Nanobody substitutions against a DUF1878 family protein

The target is a DUF1878 family protein from Halobacillus.

Target sequence: MEREDSYKDLHFQVHLLLNVKEMKHYPFTQMVIKHGLTEAEYLETIRLFEELEHTYEQDQEDGLIDHSPLLIHFAGMLCYKMPVEATIMAMYEENIHPSLTDRLLKLIRI

Starting nanobody, numbered sequentially along the chain: QVQLQESGGGLVQAGGSLRLSCAASERFLYTKVVGWFRQGPGKEREFAAAIIISSGSTYYADSVKGRFTISRDNDKNTVYLQMNSLKPDDTAVYYCAALEIRRYPLTGRTEENLYWGQGTQVTVSS

Co-folded model of the target and the binder:
């Protein structure tokens, strides 16, 4: 089957796109591509972000002050291909759930 | 590096209770939070509960809120999960995890490490 050659061509074509200057504004998307997430892994990651955003909003309404449990929840559920701090930074820079990602970064970096 | 060992799993009838323990090999020096995760048959792993080691503040997933209670005994380096009103859907391998955060001031590097226990089986019969 000729699938190995077509995968090489596709890989090259994706790399050309990653080098377009507009992609500098999409560091999380670049990370997903470079770390080779499958569609299922990507969707699970997006679902995790949505779940944690909901939890964070609820925790703030409940008056919770220490949000460190969001970080262990994120780290424990994040796809093994994705480094925790780098992923949070990339999400923040791409403006994905910015309130949540700002909180998670502060939990790592204080 | 901390090593975690879960215990207290077993077979219990629906409506019953179990208490899980997560014993650490050493004091939680750099551990910010300890959490419990579970993975049921044919399901993805899910978060259940967490406790902040320094303050004792607790957090729960909606699926267990009001039924499970996480607690700590820092003198014994142990975290507990009291599980009440158990349902067959609570059947899972339960894992504890410890999230360590260590900052290296000379380089500015932050190191986050997640350590897992081996898991303990909880089976809830109908």
């Amino acid at each position: 089957m000729e699938r190995e050659d077509s995968y090489k061509d596709l890989h090259f074509q994706v790399h050309l796109l990653l080098n377009v200057k507009e992609m500098k504004h999409y560091p999380f998307t670049q990370m997903v591509i470079k770390h080779g997430l499958t569609e299922a892994e990507y969707l699970e990651t997006i679902r995790l972000f949505e779940e944690l955003e909901h939890t964070y909003e609820q925790d703030q309404e409940d008056g919770l002050i220490d949000h460190s449990p969001l970080l262990i929840h994120f780290a424990g559920m994040l796809c093994y291909k994705m480094p925790v701090e780098a992923t949070i930074m990339a999400m923040y820079e791409e403006n994905i759930h910015p309130s949540l990602t700002d909180r998670l970064l502060k939990l790592i970096r204080i | 590096q901390v090593q975690l060992q879960e215990s207290g799993g077993g077979l219990v009838q629906a409506g019953g209770s179990l208490r899980l323990s997560c014993a650490a090999s050493e004091r939680f020096l750099y551990t910010k939070v300890v959490g419990w995760f579970r993975q049921g048959p044919g399901k993805e792993r899910e978060f259940a509960a967490a406790i902040i080691i320094s303050s004792g503040s607790t957090y729960y997933a909606d699926s267990v809120k009001g039924r499970f209670t996480i607690s700590r005994d820092n003198d014994k380096n142990t975290v507990y999960l009291q599980m009440n009103s158990l349902k067959p859907d609570d059947t899972a391998v339960y894992y504890c995890a410890a999230l360590e955060i260590r900052r290296y001031p000379l380089t500015g590097r932050t190191e986050e490490n997640l350590y897992w226990g081996q898991g303990t089986q909880v089976t809830v019969s109908s």

Every structure here, and every gain, loss or lack of change, is estimated by computation rather than measured.

1. How does Gly35Ala + Arg103Leu compare with the starting nanobody, the first baseline? The pair is predicted to be harmless, and the baseline stays. In CDR1, Gly35 only grazes target Ile72, while alanine's methyl group rests against it. In CDR3, Arg103 hydrogen-bonds to the backbone of target Ile108 and Arg109 and lies against Arg109, whereas leucine keeps no lasting contact. A gain may offset a loss, or neither may matter much.

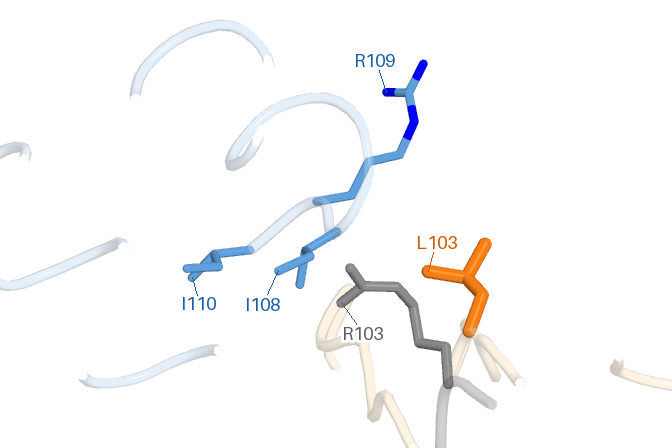
Arg103Leu is shown near target Ile108, Arg109 and Ile110, with the old side chain gray, the new one orange and target residues blue. Dashes in these pictures mark polar contacts in a single prediction; only those that persist from model to model count as bonds in the text.

2. What happens with Gly35Met + Leu114Tyr? This design comes out far behind in the prediction. In the baseline, Gly35 sits at the edge of target Ile72, and Leu114 in CDR3 meets target Ile72 and Ala75. The variant cannot be placed reliably, so its contacts are unknown. Both replacements add bulk near the same helix, making crowding plausible, but this design cannot divide the blame.

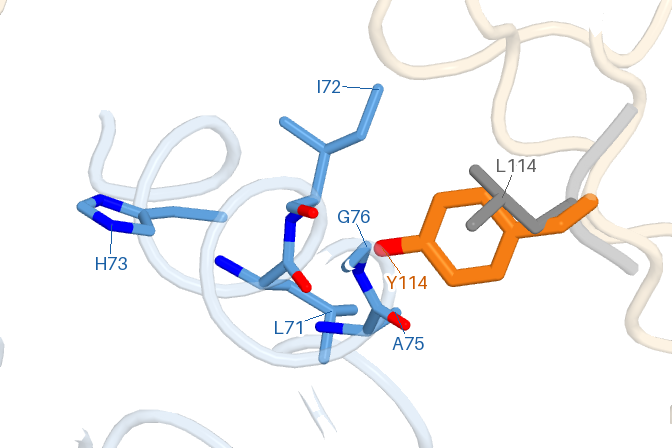
Leu114Tyr is overlaid on the baseline structure beside target Leu71, Ile72, His73, Ala75 and Gly76.

3. What does Thr110Val do in CDR3? It leaves the prediction about level and is not adopted. The binder's Thr110 rests against target Ile108, which valine only brushes. Valine has nearly the same shape but lacks the hydroxyl, so neither that group nor close contact with Ile108 seems essential in this baseline.

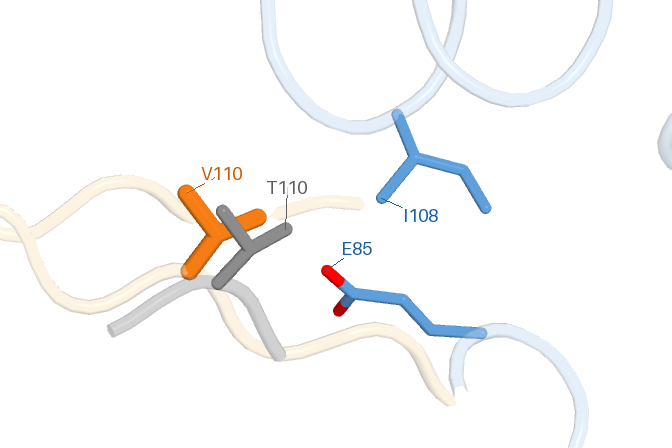
Thr110Val is shown with target Glu85 and Ile108.

4. How does Ile52Met fare in CDR2? It is predicted to be harmful. Ile52 lies against target Asp66 and Pro69, while methionine keeps Pro69 but trades Asp66 for Ser68. A longer, flexible side chain may fit this spot less well, and it offers no good hydrogen-bonding partner to the polar aspartate and serine.

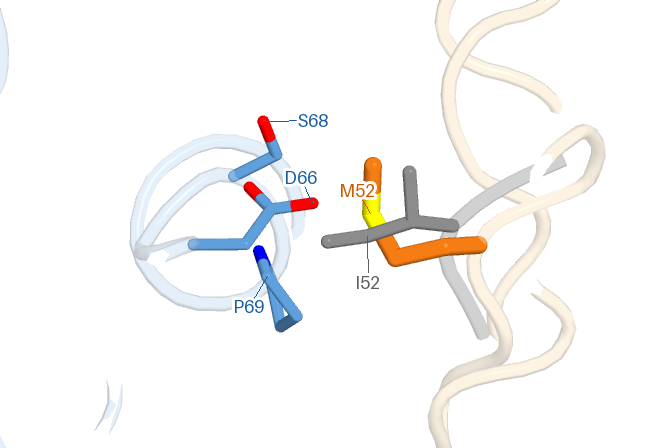
Ile52Met is shown with target Asp66, Ser68 and Pro69.

5. What is the effect of Leu114Tyr by itself? The design comes out behind in the prediction. Leucine covers target Ile72 and Ala75, and with tyrosine the model finds no dependable binding arrangement. A broad ring with a polar tip probably suits this small nonpolar patch poorly. The setback is smaller than in design 2, suggesting that Gly35Met added harm there.

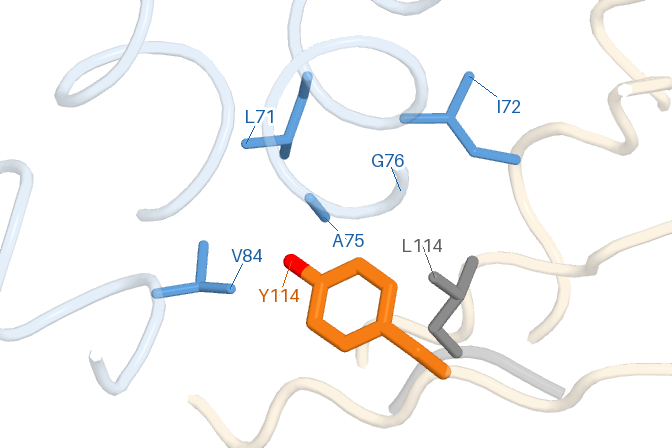
Leu114Tyr is shown with target Leu71, Ile72, Ala75, Gly76 and Val84.

6. Where does Leu99Trp + Leu114Gly land? It falls far behind in the prediction. These two CDR3 leucines normally share target Ile72, with Leu99 also reaching target Leu71 and Leu114 reaching target Ala75. The variant's position on the target is uncertain. Tryptophan could overfill one site while glycine empties the other, though their separate effects are unknown.

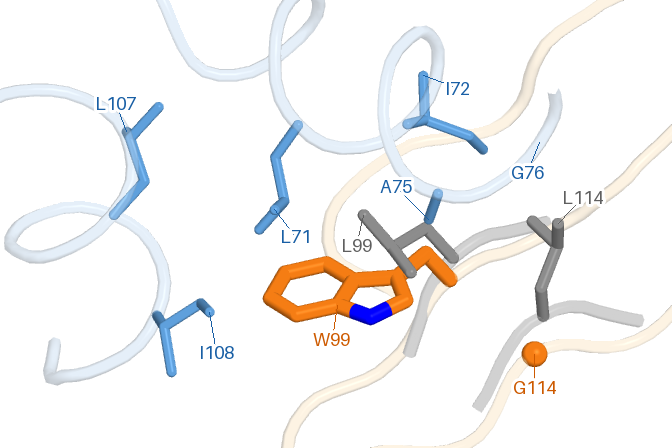
Leu99Trp and Leu114Gly are shown with target Leu71, Ile72, Ala75, Gly76, Leu107 and Ile108.

7. How does the nanobody respond to Leu114Ser? The substitution is predicted to be very harmful. Leucine's contacts with target Ile72 and Ala75 give way to a complex too uncertain to interpret. Serine is small and polar, so it presumably leaves that hydrophobic surface uncovered. Together with the tyrosine result, this suggests that position 114 needs a medium-sized nonpolar side chain.

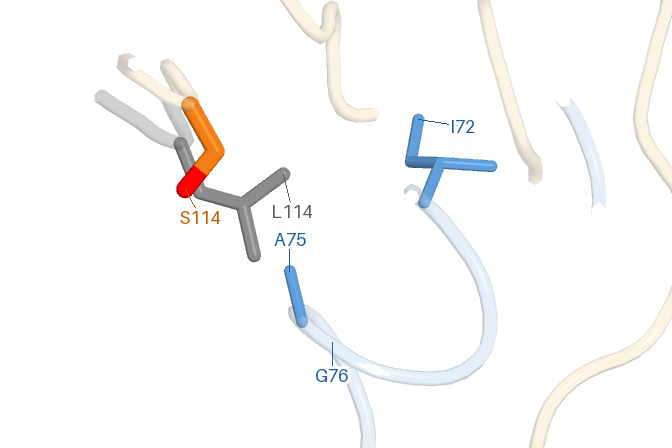
Leu114Ser is shown with target Ile72, Ala75 and Gly76.

8. What follows from Ala98Pro + Leu99Ile in CDR3? The prediction puts this design far behind, with no trustworthy placement on the target. In the baseline, Ala98 skims target Ile72, and Leu99 nestles against target Leu71 and Ile72. Proline restricts the backbone and removes its amide hydrogen, while isoleucine branches closer to the backbone than leucine does. Either could distort the base of the loop.

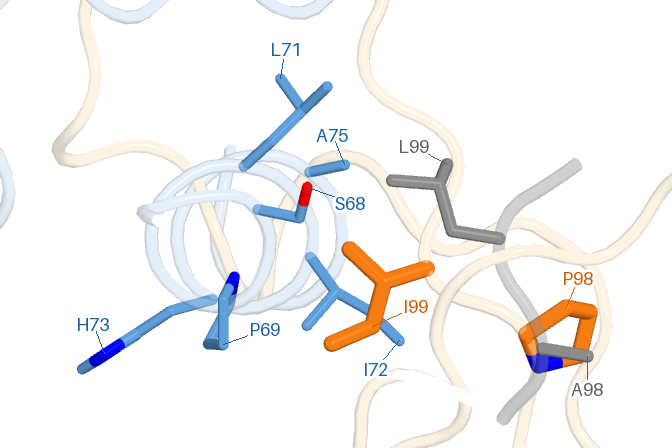
Ala98Pro and Leu99Ile are overlaid on the baseline structure beside target Ser68, Pro69, Leu71, Ile72, His73 and Ala75.

9. How does Val33Ile + Ile52Asn compare? It comes out ahead in the prediction and becomes the baseline. In CDR1, Val33 meets only target Ile72, whereas isoleucine also reaches target Ser68, Pro69 and Leu71. Asn52 exchanges isoleucine's contacts with target Asp66 and Pro69 for a hydrogen bond to Ser68. Nearby, the binder's Ser55 gains a hydrogen bond to Asp66, its Ser57 settles against that residue, and its Tyr59 reaches target Leu70. Fuller nonpolar coverage beside a better polar match could explain the gain, but the credit belongs to the pair.

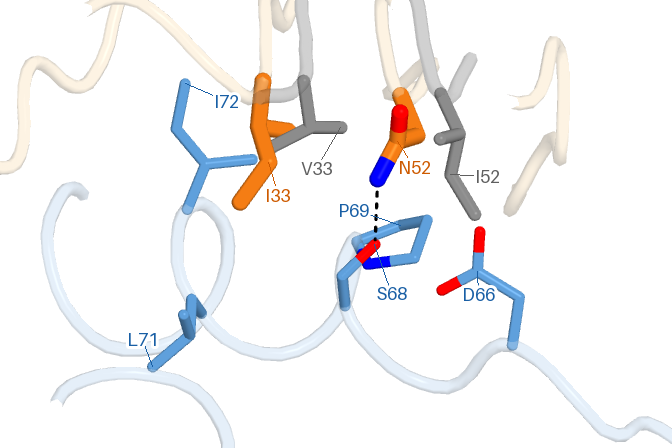
Val33Ile and Ile52Asn are shown with target Asp66, Ser68, Pro69, Leu71 and Ile72.

10. What does Lys32Ala do in CDR1? It is predicted to be helpful and is carried into the baseline. Lys32 hydrogen-bonds to the backbone of Ile110, the target's last residue, while alanine has no persistent target contact. Elsewhere, the binder's Arg103 gains a hydrogen bond to the backbone of target Leu107, and its Leu114 loses touch with target Ile72. Removing the lysine may let Arg103 settle better, although the contacts do not clearly explain the improvement.

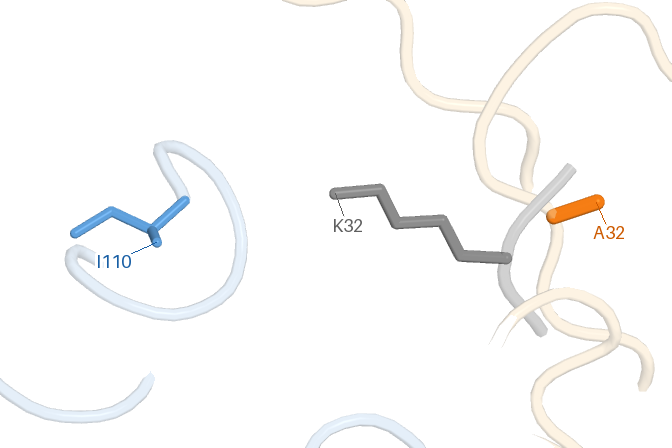
Lys32Ala is shown with target Ile110.

11. What is the outcome of Gly35Val? The design drops far behind in the prediction. Glycine makes only glancing contact with target Ile72, and with valine the model cannot settle on a bound position. Since alanine was tolerated in design 1, there may be room for a methyl group but not for a branched side chain, whether against the target or within the nanobody itself.

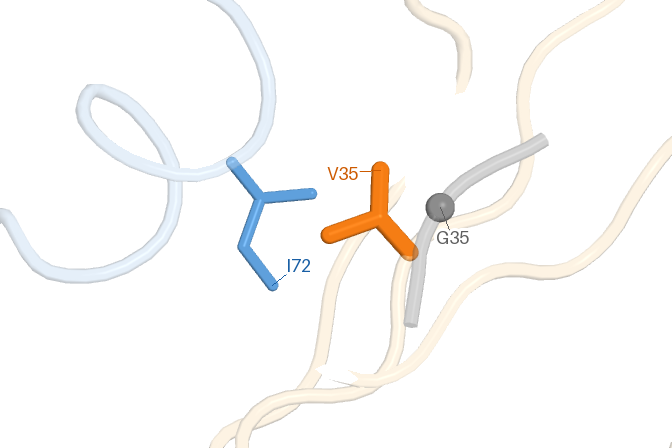
Gly35Val is shown with target Ile72.

12. And what of Gly35Ile + Leu99Phe? This combination is predicted to be strongly harmful. The baseline has Gly35 just within reach of target Ile72, and Leu99 against target Leu71, Ile72 and Ala75. No reliable contacts can be read from the variant. Given the valine result, isoleucine at 35 could account for the loss by itself, so little can be concluded about phenylalanine at 99.

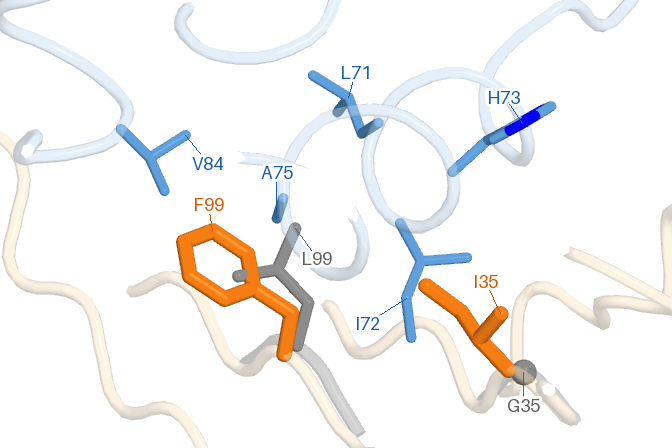
Gly35Ile and Leu99Phe are overlaid on the baseline structure beside target Leu71, Ile72, His73, Ala75 and Val84.

13. How does Leu99Met fare alone? It is predicted to be harmless, and the baseline keeps leucine. Methionine meets target Leu71, Ile72 and Ala75 just as leucine does, and the binder's Leu114 regains contact with Ile72. A flexible hydrophobic side chain of similar volume appears able to do the same job.

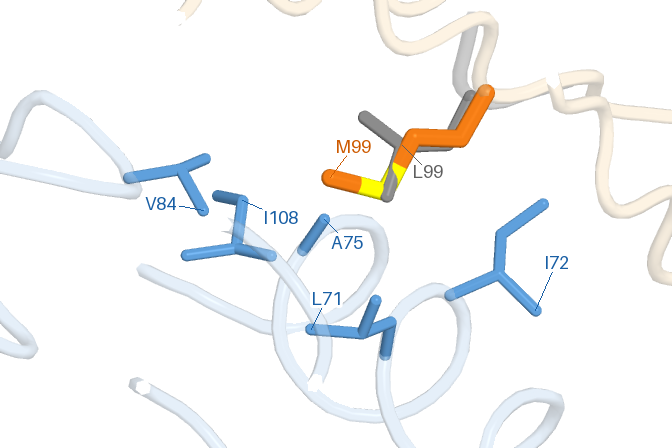
Leu99Met is shown with target Leu71, Ile72, Ala75, Val84 and Ile108.

14. Where does Gly35Tyr leave the design? It ends up far behind in the prediction. Glycine's faint contact with target Ile72 is replaced by a complex whose arrangement is unresolved. The likely cause is again lack of space, as every design with something larger than alanine here suffers a large setback.

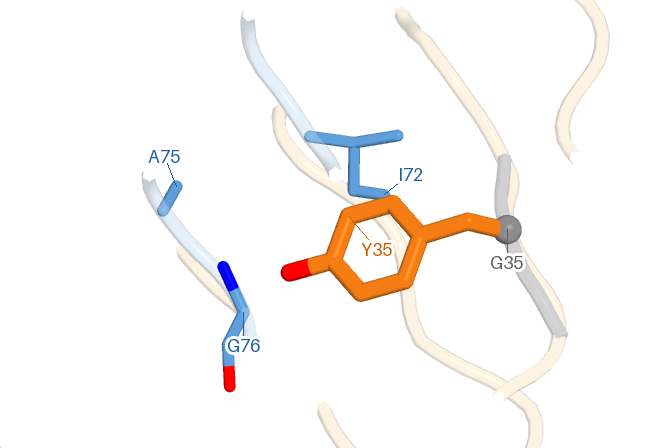
Gly35Tyr is overlaid on the baseline structure beside target Ile72, Ala75 and Gly76.

15. What happens with Ile33Val + Asn52Thr? The pair is predicted to do substantial harm. Returning to valine at 33 keeps target Ser68 and Ile72 but gives up Leu71. Threonine preserves asparagine's hydrogen bond to Ser68, and also touches and hydrogen-bonds to target Asp66. In CDR3, Leu99 loses target Ala75 and Arg103 loses its hold on target Arg109, while Thr110 gains target Ile108 and Leu114 gains Ile72. The added contacts do not rescue the design. Thinner coverage of the helix may matter, but neither substitution is isolated.

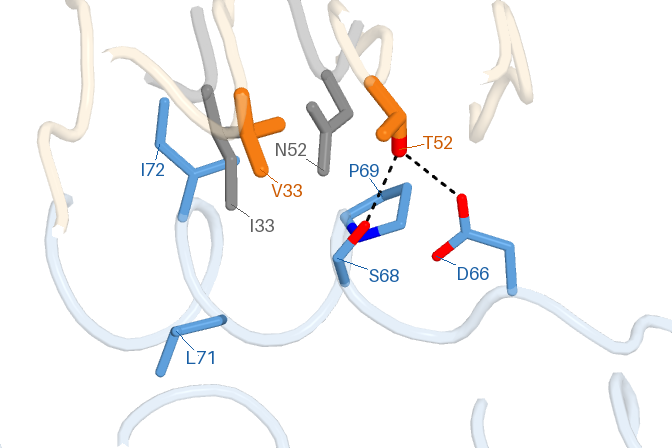
Ile33Val and Asn52Thr are shown with target Asp66, Ser68, Pro69, Leu71 and Ile72.

16. What is the effect of Thr110Lys? This design comes out behind in the prediction. In the present baseline, the binder's Thr110 hydrogen-bonds to target Glu85. Lysine instead stretches along target Ile108, Arg109 and Ile110 and bonds to the backbone of Arg109. Meanwhile, the binder's Arg103 loses its hydrogen bonds to the backbone of target Leu107, Ile108 and Arg109. The long, positive lysine seems to compete with Arg103 for the target's tail, which a compact threonine or valine would be less able to do.

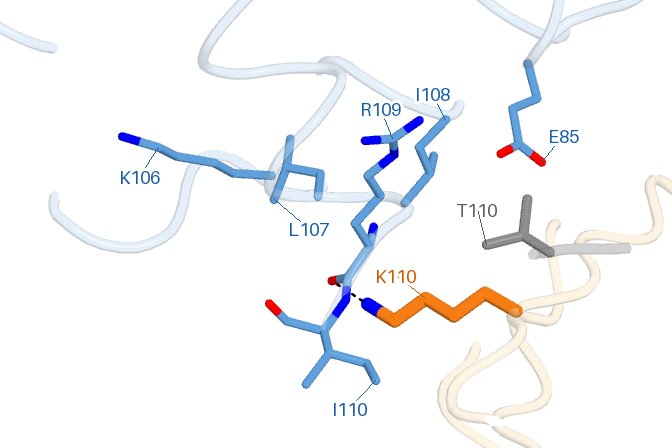
Thr110Lys is shown with target Glu85, Lys106, Leu107, Ile108, Arg109 and Ile110.

17. How does Tyr59Asn compare in CDR2? It comes out ahead in the prediction and is kept. The binder's Tyr59 lies against target Thr55, Asp59 and Pro69, while asparagine retains Pro69 and hydrogen-bonds to Asp59. The binder's Ala50 and Ser57 gain contact with Pro69, and Ser57 shifts its hydrogen bond from the side chain of target Asp66 to its backbone. Leu99 loses target Ile72, and Arg103 loses its bond to the backbone of target Arg109. A small amide plausibly suits the aspartate better and lets CDR2 close around the proline.

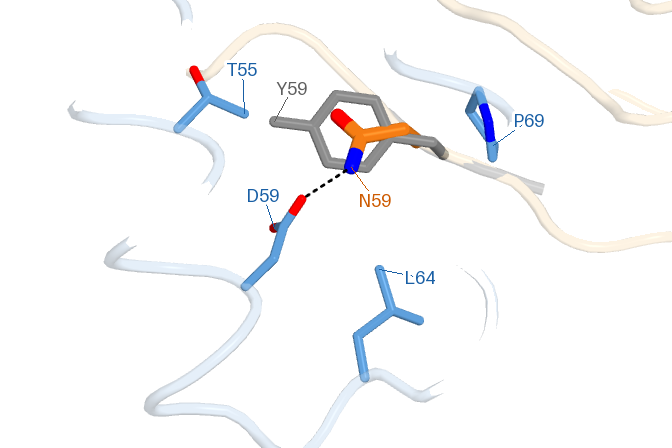
Tyr59Asn is shown with target Thr55, Asp59, Leu64 and Pro69.

Design 17 is the best overall, carrying Lys32Ala + Val33Ile + Ile52Asn + Tyr59Asn. It comes out far ahead of the starting nanobody in the prediction, and its interface is modelled with confidence.

Final sequence: QVQLQESGGGLVQAGGSLRLSCAASERFLYTAIVGWFRQGPGKEREFAAAINISSGSTNYADSVKGRFTISRDNDKNTVYLQMNSLKPDDTAVYYCAALEIRRYPLTGRTEENLYWGQGTQVTVSS

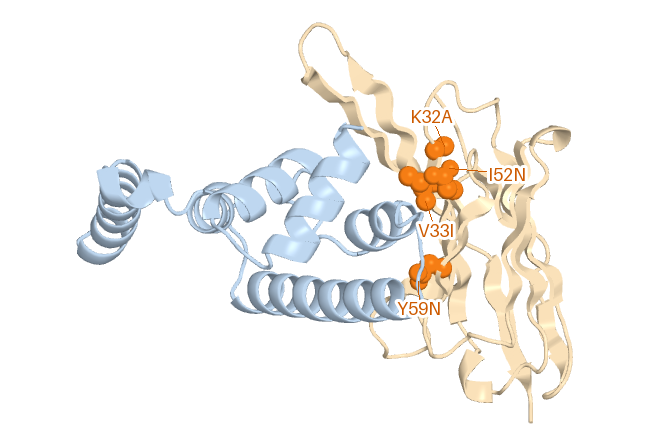
The whole final complex is shown with the target pale blue, the binder pale orange and the side chains that differ from the start as orange spheres.

The predictions favor a binder that covers the target's helix from Pro69 to Met77 with well-fitted hydrophobic side chains. Ile33 meets target Leu71 and Ile72, leucine or methionine serves at 99, and leucine at 114 covers target Ala75. The framework's Phe37, Phe47 and Trp116 also lie on this helix, and its Arg45 bonds to the backbone of target Gly76, though none of these was varied.

Around target Asp59, Asp66 and Ser68, the predictions favor small, neutral hydrogen-bonding residues: asparagine at 59, the existing serines at 55 and 57, and asparagine at 52 in combination with Ile33. Near the target's tail, they favor alanine over lysine at 32 and a compact residue at 110. That appears to leave Arg103 free to bond to the target's backbone, although design 1 suggests this arginine is not indispensable.

The choices to avoid, on these predictions, are anything larger than alanine at 35, tyrosine or serine at 114, methionine at 52 and lysine at 110. The pairs Ala98Pro + Leu99Ile, Leu99Trp + Leu114Gly and Ile33Val + Asn52Thr are also disfavored. Matching each side chain's size and polarity to its patch of the target seems to count for more than adding contacts.